The target is ATP phosphoribosyltransferase from Marinobacter nauticus.

Target sequence: MTDSITIALSKGRILEETLPLLAEAGIELVDDVKKSRKLVFPTTDPNVRILIIRATDVPTYVQYGGADLGVTGKDVLMEHGGDGLYEPLDLNISRCRLMTAGKKGEQPPAGRIRVATKFVNLARRYYAAQGRQADIIKLYGAMELAPILNLADEIVDIVDTGNTLKANGLEPRELIDHISSRLVVNRASMKMKHGQINPIIEKMSAAVERRRDS

Starting binder sequence: QDPYKDRWFRFLARALKEGLLKYSEFLKVIEGKDLEEFEEWLRRNGEEDLLREMRESETEEDREYREQRLQ

Co-folded model of the target and the binder:
Amino acid sequence: MTDSITIALSKGRILEETLPLLAEAGIELVDDVKKSRKLVFPTTDPNVRILIIRATDVPTYVQYGGADLGVTGKDVLMEHGGDGLYEPLDLNISRCRLMTAGKKGEQPPAGRIRVATKFVNLARRYYAAQGRQADIIKLYGAMELAPILNLADEIVDIVDTGNTLKANGLEPRELIDHISSRLVVNRASMKMKHGQINPIIEKMSAAVERRRDS
Amino acid sequence: QDPYKDRWFRFLARALKEGLLKYSEFLKVIEGKDLEEFEEWLRRNGEEDLLREMRESETEEDREYREQRLQ
């Protein structure tokens, strides 16, 4: 008997941009997710359902088997660490850069550095790999203001055009990574449900490639 | 009380008081579920003047945005 497949998604841009890719795999929502307080939704594939949760919770749900697959940003995955996850596919949506940044024209301190970010674990690993001692200050947004208020020497944040940095007297310094939404799979599910999961991965991969060709 | 949230609210309050963060920008940054908690935090921490200024600066567009976020 085929087990059901649960795919974790989050509302907003991830849902909107992932649904067309899933549709090419025969997986379409039948209910209006935006108007519902439900968390679990059926699809046109009777063996596949969608779980709506916050993007930041997706790696944990997939890691522990609350979902078999999930979609979230690479930044979220880096913050989580990736344990128990298989990352087979870059969906090539929601593209941006993860960067360090600071006040224009200032040099970071030679020693211990204060860093404001919402990506605490990611930042700790990044600065440790650079051989730097960093005091990480967790903020949930408006990180651009932390250097202005003299609360941090650098920030770690998502940068698209850099216009927000420039408007606040900041400049990008180092590129940490290129960010896009990634498909992740529970490692055990990949082993035990591979016959159901591999076709989904393959069809989504083909859909991603077709979108590059348009 | 979440110690990360206390630092977050203190940061927001300071940014608002110094004019570096406008009320309309604040509404885009704060999660809708945290708005009432932030206002209560302001009262508990002696920032009632800031809260009054925020309320007085709210435009009709700000109010519509805020109400959309709370639904």
């Amino acid at each position: 008997m085929t087990d059901s497949i649960t795919i974790a998604l989050s509302k907003g841009r991830i849902l909107e941009e992932t649904l067309p890719l899933l549709a090419e795999a025969g997986i379409e929502l039948v209910d209006d997710v935006k108007k519902s307080r439900k968390l679990v939704f059926p699809t046109t594939d009777p063996n596949v359902r969608i779980l709506i949760i916050r993007a930041t919770d997706v790696p944990t749900y997939v890691q522990y088997g609350g979902a078999d697959l999930g979609v979230t940003g690479k930044d979220v995955l880096m913050e989580h660490g990736g344990d128990g996850l298989y990352e087979p596919l870059d969906l090539n949506i929601s593209r941006c850069r993860l960067m360090t940044a600071g006040k224009k024209g200032e040099q970071p301190p030679a020693g211990r550095i204060r860093v404001a970010t919402k990506f605490v674990n990611l930042a700790r690993r990044y600065y440790a790999a650079q051989g730097r001692q960093a005091d990480i200050i967790k903020l949930y947004g408006a990180m651009e203001l932390a250097p202005i208020l003299n609360l941090a020497d650098e920030i770690v944040d998502i940068v698209d055009t850099g216009n927000t940095l420039k408007a606040n007297g900041l400049e990008p310094r180092e590129l940490i990574d290129h960010i896009s939404s990634r498909l992740v799979v529970n490692r055990a599910s990949m082993k035990m449900k591979h016959g159901q999961i591999n076709p989904i991965i393959e069809k989504m991969s083909a859909a991603v490639e077709r979108r590059r060709d348009s | 009380q979440d110690p990360y949230k206390d630092r977050w609210f203190r940061f927001l309050a300071r940014a608002l008081k110094e004019g570096l963060l406008k009320y309309s920008e604040f509404l885009k940054v704060i999660e809708g579920k945290d708005l009432e908690e932030f206002e209560e935090w302001l009262r508990r921490n002696g920032e009632e003047d800031l809260l009054r200024e925020m309320r007085e600066s709210e435009t009709e567009e700000d109010r519509e945005y805020r109400e959309q976020r709370l639904q």

Every structure described here, and every effect on binding, comes from computation rather than experiment.

The first candidate, R14M/E18F, gives a large predicted loss of binding. In the starting binder, which serves as the template, both residues lie in the first helix against target L149, and R14 also hydrogen-bonds to its backbone. Methionine's side chain cannot make that bond, but the candidate has no reliable modelled pose, and the effects of the two swaps cannot be separated.

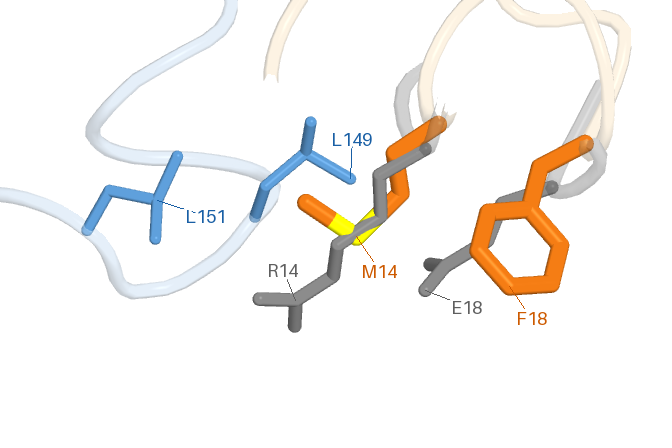
R14M/E18F is shown near target L149 and L151, with old side chains in gray, new ones in orange and target residues in blue. Only one of the repeated predictions is pictured each time, with dashes for its possible hydrogen bonds; a bond that most other predictions lack is treated as absent in the text.

D2L is predicted to diminish binding. The aspartate, in a loop at the binder's N-terminus, only grazes target Y140, yet with leucine the complex is no longer modelled with confidence. A polar group may suit this edge of the site better than a hydrocarbon.

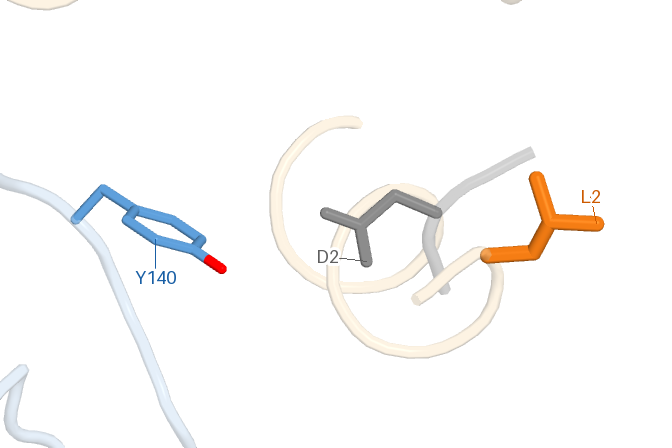
D2L is shown beside target Y140.

A large predicted loss follows F11H/L20Y/L21G/K33L. Binder F11, in the first helix, lies against a nonpolar patch formed by target L139, A142, L145, A146, L149 and L151. In the following loop, L20 contacts target L145, I148 and L149, and L21 contacts L145. K33, in the third helix, sits near the like charge of target R54. No dependable pose emerges, plausibly because relieving that repulsion cannot make up for disturbing so much hydrophobic packing.

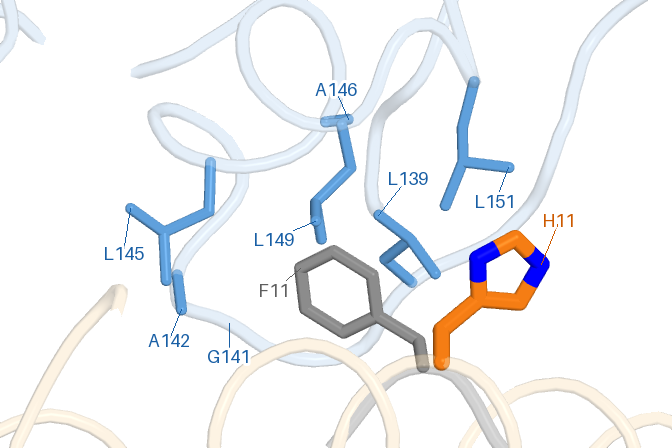
F11H, laid onto the template's pose, is shown with target L139, A142, L145, A146, L149 and L151.

Y4F is predicted to diminish binding sharply. The tyrosine, in the binder's first helix, rests on target K138 and Y140. Removing just its hydroxyl leaves the binder without a trustworthy placement, a result that those packing contacts do not explain.

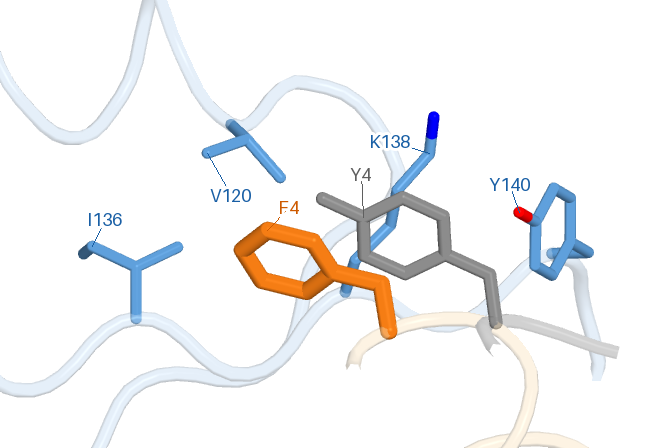
Y4F is shown with target V120, I136, K138 and Y140.

For Y4Q/W8F/R14Y/L20S, the predicted loss is large. Binder W8, in the first helix, normally lies along target L139, Y140 and G141. This candidate shrinks that ring, replaces the arginine that bonds to target L149, and puts polar side chains at packing positions 4 and 20. Its pose is uncertain, and no single swap can be blamed.

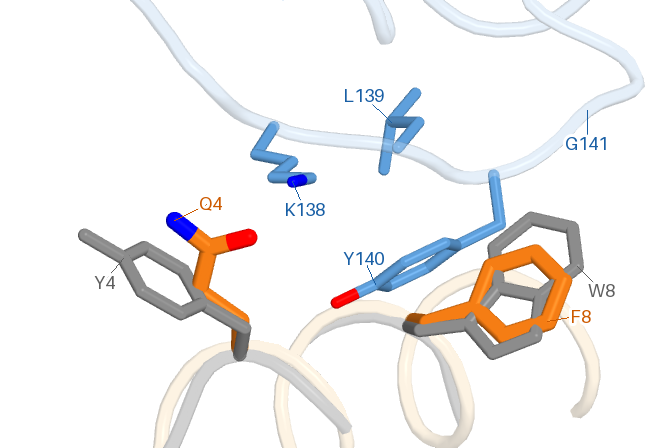
W8F and Y4Q, laid onto the template's pose, are shown with target K138, L139, Y140 and G141.

W8I/F11Y/R14D/L21F brings a steep predicted loss, with no convincing pose. The binder gives up its broad indole at position 8, adds a hydroxyl facing the nonpolar patch, and enlarges the residue touching target L145. Aspartate also cannot donate R14's hydrogen bond. Any of these could contribute.

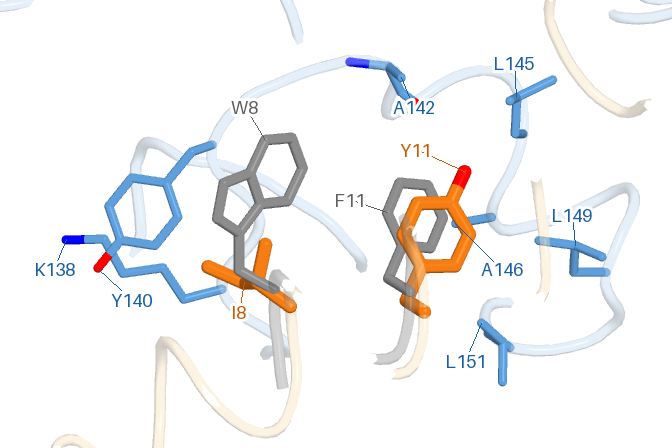
F11Y and W8I, laid onto the template's pose, are shown with target K138, Y140, A142, L145, A146, L149 and L151.

F11M/K33E is predicted to boost binding and becomes the template. Methionine keeps the phenylalanine's contacts except for target L149, while E33 turns the repulsion with target R54 into a salt bridge. Elsewhere, binder W8 gains a hydrogen bond to the backbone of target G141, K5 meets target Y140, and A15 meets target L145, although L20 leaves target L145 and I148. The flexible methionine may let the helix settle differently, but the charge reversal could also account for the gain.

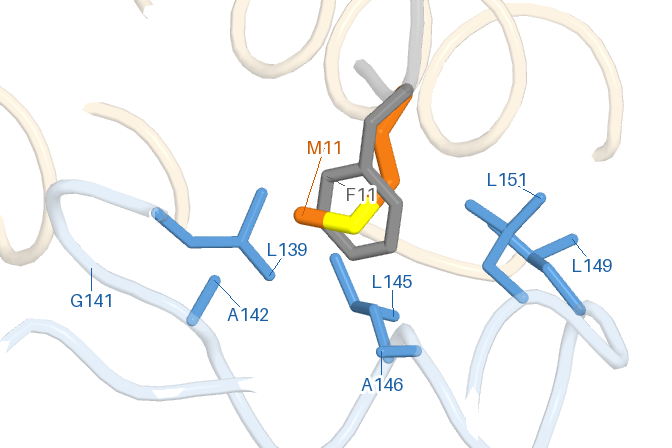
F11M is shown among target L139, G141, A142, L145, A146, L149 and L151.

D34Q yields a predicted gain and is carried forward in the new template. The aspartate, in the binder's third helix, has no lasting target contact, and the glutamine only brushes target Y140. The contacts offer little explanation, especially as the salt bridge between binder E33 and target R54 disappears. That pairing seems dispensable.

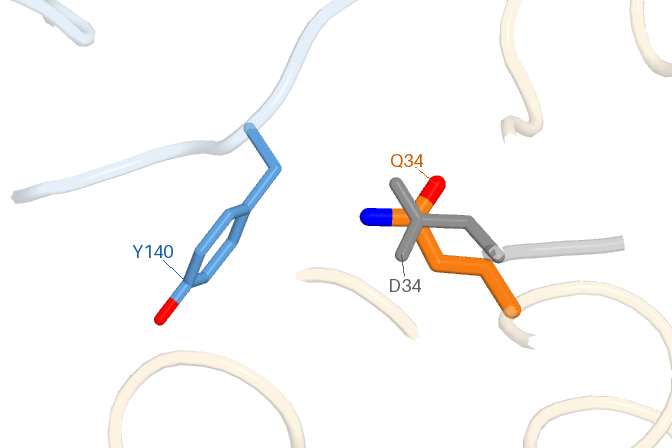
D34Q is shown beside target Y140.

With W8Y/E48G comes a large predicted loss. Tyrosine still covers target L139, Y140 and G141 but lacks tryptophan's hydrogen bond to the G141 backbone, and binder Y4 loses touch with target Y140. This suggests that an aromatic ring alone is not enough at position 8. However, although position 48 stays out of the interface, glycine there could destabilize the binder's fourth helix.

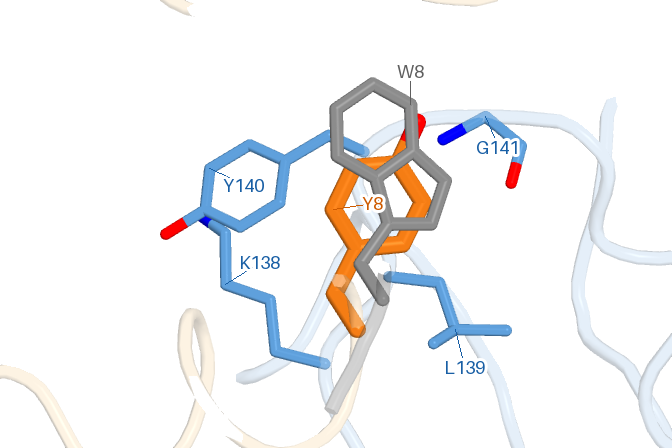
W8Y is shown with target K138, L139, Y140 and G141.

Y4E/V29N leaves predicted binding essentially unchanged, and the template stays. Glutamate retains the tyrosine's contact with target K138 but not with Y140. In the binder's second helix, V29 lies against target G141 and A142; asparagine gives up G141 but keeps A142 and hydrogen-bonds to its backbone. The new bond may offset the lost packing.

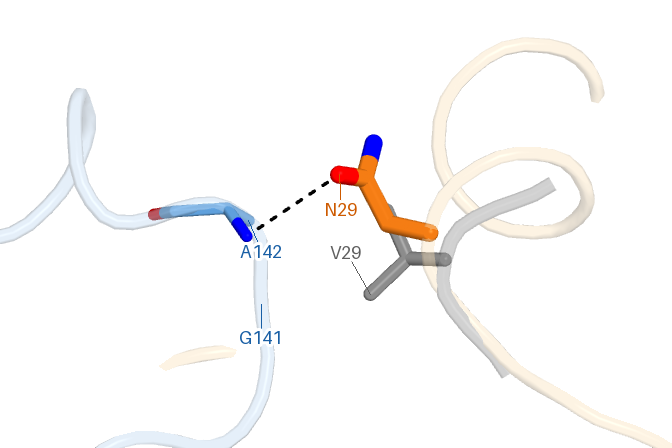
V29N is shown with target G141 and A142.

R7Q/L12P is predicted to diminish binding greatly. Both positions belong to the binder's first helix, where R7 leans on target I137 and L12 only skims target A142 and L145. No reliable pose remains. Proline lacks the backbone NH that a helix needs and may distort this main binding element, though the loss of arginine could matter too.

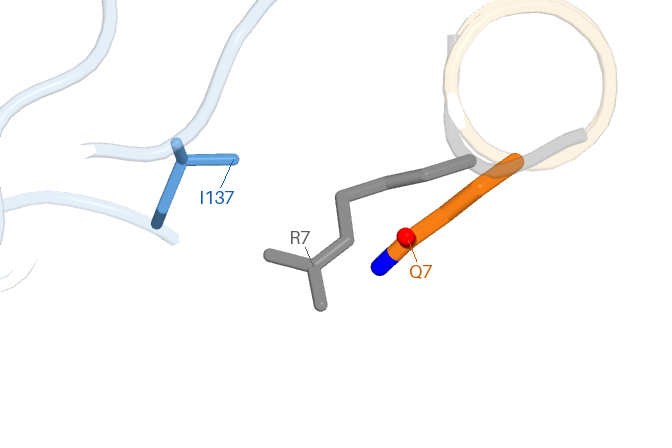
R7Q is shown beside target I137.

Y4D/M11F/R14K/K28E results in a predicted loss. Binder D4 keeps target K138 but not Y140, K14 touches target L149 without arginine's backbone bond, and position 28 makes no steady contact either way. The restored F11 regains target L149, and binder L20 returns to L145. Meanwhile, the contacts of binder K5 with target Y140 and A15 with L145 vanish, as does W8's hydrogen bond. This reversal hints that methionine supports the arrangement seen after F11M/K33E, although no candidate tests it alone.

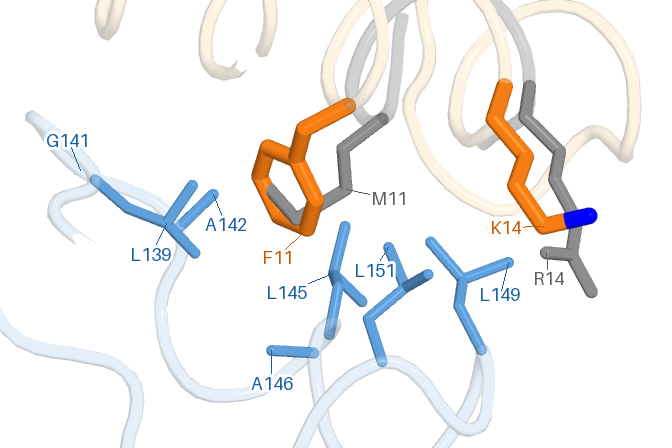
M11F and R14K are shown with target L139, G141, A142, L145, A146, L149 and L151.

K22S makes no appreciable difference to predicted binding and is not retained. Neither lysine nor serine at this binder loop position engages the target steadily, which fits the neutral result.

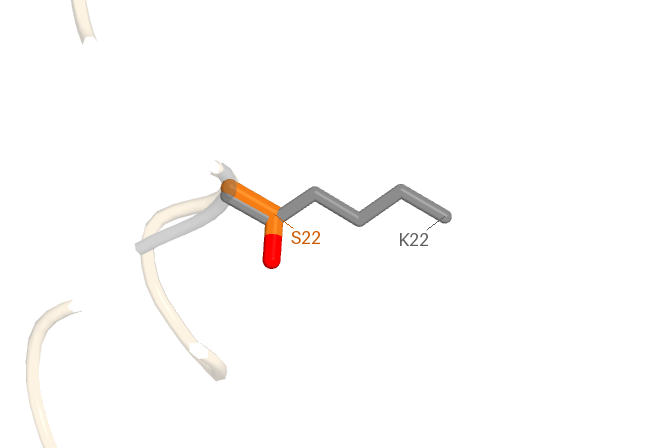
K22S is shown with no target residue close enough to be drawn.

The swap D2E produces a predicted loss. In the current template, binder D2 hydrogen-bonds to target Y140, whereas glutamate makes only glancing contact. The charge is the same, so the extra methylene probably misplaces the carboxylate. Together with D2L, this suggests that both length and polarity matter here.

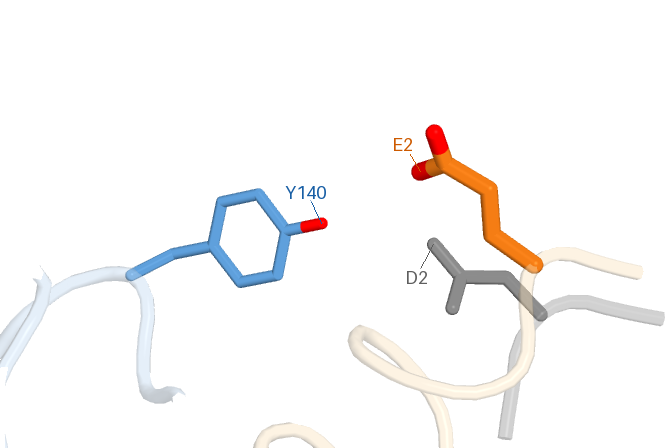
D2E is shown beside target Y140.

A15L is predicted to diminish binding severely. The alanine, in the binder's first helix, sits against target L145, and the leucine version cannot be placed with confidence. Although the surface is hydrophobic, there is probably too little room for a larger side chain.

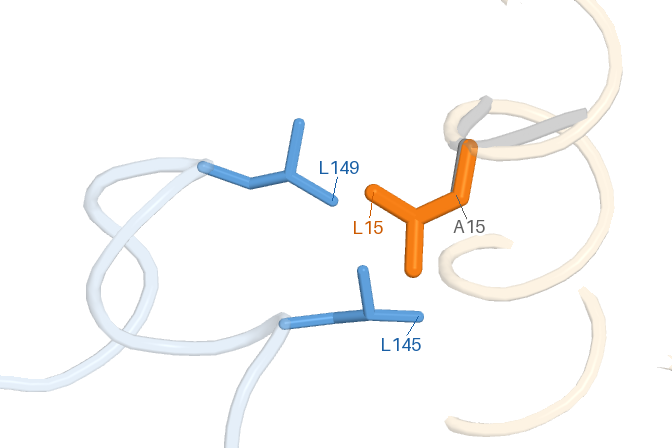
A15L, laid onto the template's pose, is shown with target L145 and L149.

On its own, E18F gives a predicted loss. Glutamate and phenylalanine alike make only marginal contact with target L149, so the ring adds little packing, while binder R14 loses its hydrogen bond to the L149 backbone. Glutamate, one helical turn away, may help hold that arginine in position.

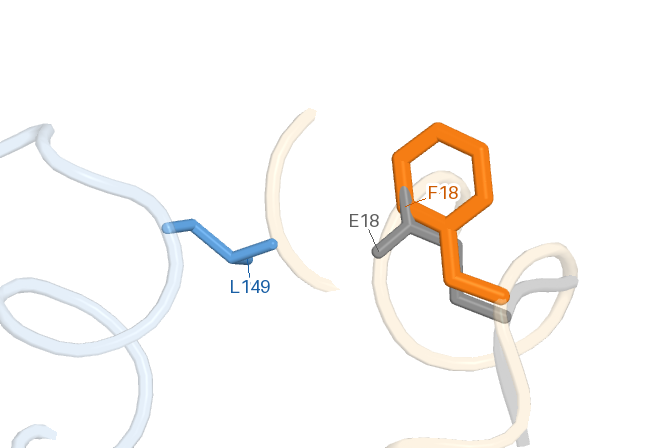
E18F is shown beside target L149.

Y4E/A15G/V29N/R69L is predicted to boost binding and becomes the template. As before, binder E4 keeps only target K138, and N29 hydrogen-bonds to the backbone of target A142. G15 trades alanine's packing on target L145 for light contact with L145 and L149, while position 69, in the fifth helix, stays clear of the target. Binder R14 loses its backbone bond, so that bond appears not to be essential. Because Y4E/V29N was neutral, the gain likely involves A15G, R69L or their interplay with that pair. Glycine may allow a closer approach, consistent with the A15L result, but the contacts do not settle this.

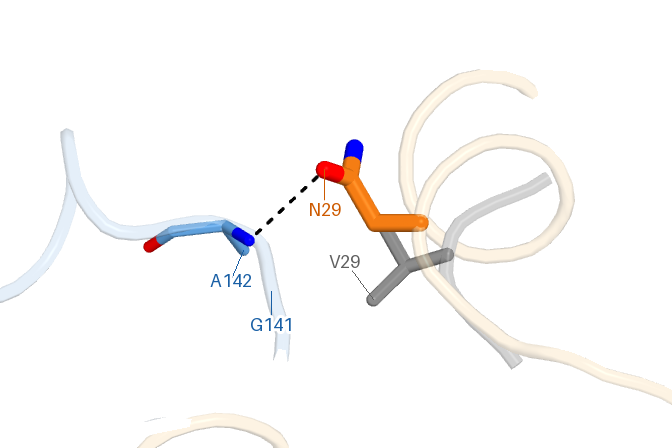
V29N is shown with target G141 and A142.

This candidate is the best overall. It carries Y4E/F11M/A15G/V29N/K33E/D34Q/R69L, with a confidently modelled interface and a large predicted gain over the starting binder.

Final binder sequence: QDPEKDRWFRMLARGLKEGLLKYSEFLKNIEGEQLEEFEEWLRRNGEEDLLREMRESETEEDREYREQLLQ

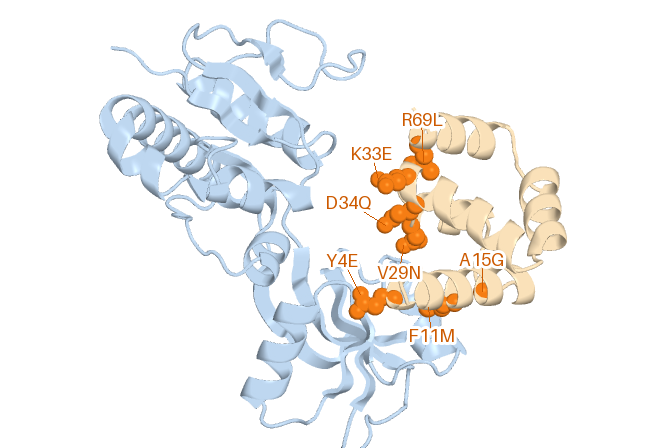
The whole final complex is shown with the target in pale blue, the binder in pale orange and the side chains that differ from the start as orange spheres.

The predictions favor a binder whose first helix covers the target from I137 to L151, combining nonpolar packing with hydrogen bonds to exposed backbone. At its center, W8 lies along target L139 to G141 and bonds to G141, while a flexible, nonpolar M11 covers target L139, A142, L145, A146 and L151. Binder position 15 should be small, and L20 and L21 extend the hydrophobic cover over target L145, I148 and L149.

Around this core, the favored design uses long side chains: R7 packs against target I137 and bonds to the K138 backbone, K5 rests on target Y140, and R14 on target L149. Binder position 2 prefers aspartate to glutamate or leucine, and position 34 prefers glutamine to aspartate. E4 against target K138 and N29 at the A142 backbone are tolerated together. Acidic residues appear to suit target R54, whose salt bridge in the final model comes from binder E31.

The predictions argue against leucine at binder position 15 and phenylalanine at 4 or 18. With less certainty, since these swaps came in combinations, they also disfavor replacing W8, placing a polar ring at position 11, or introducing proline into the first helix.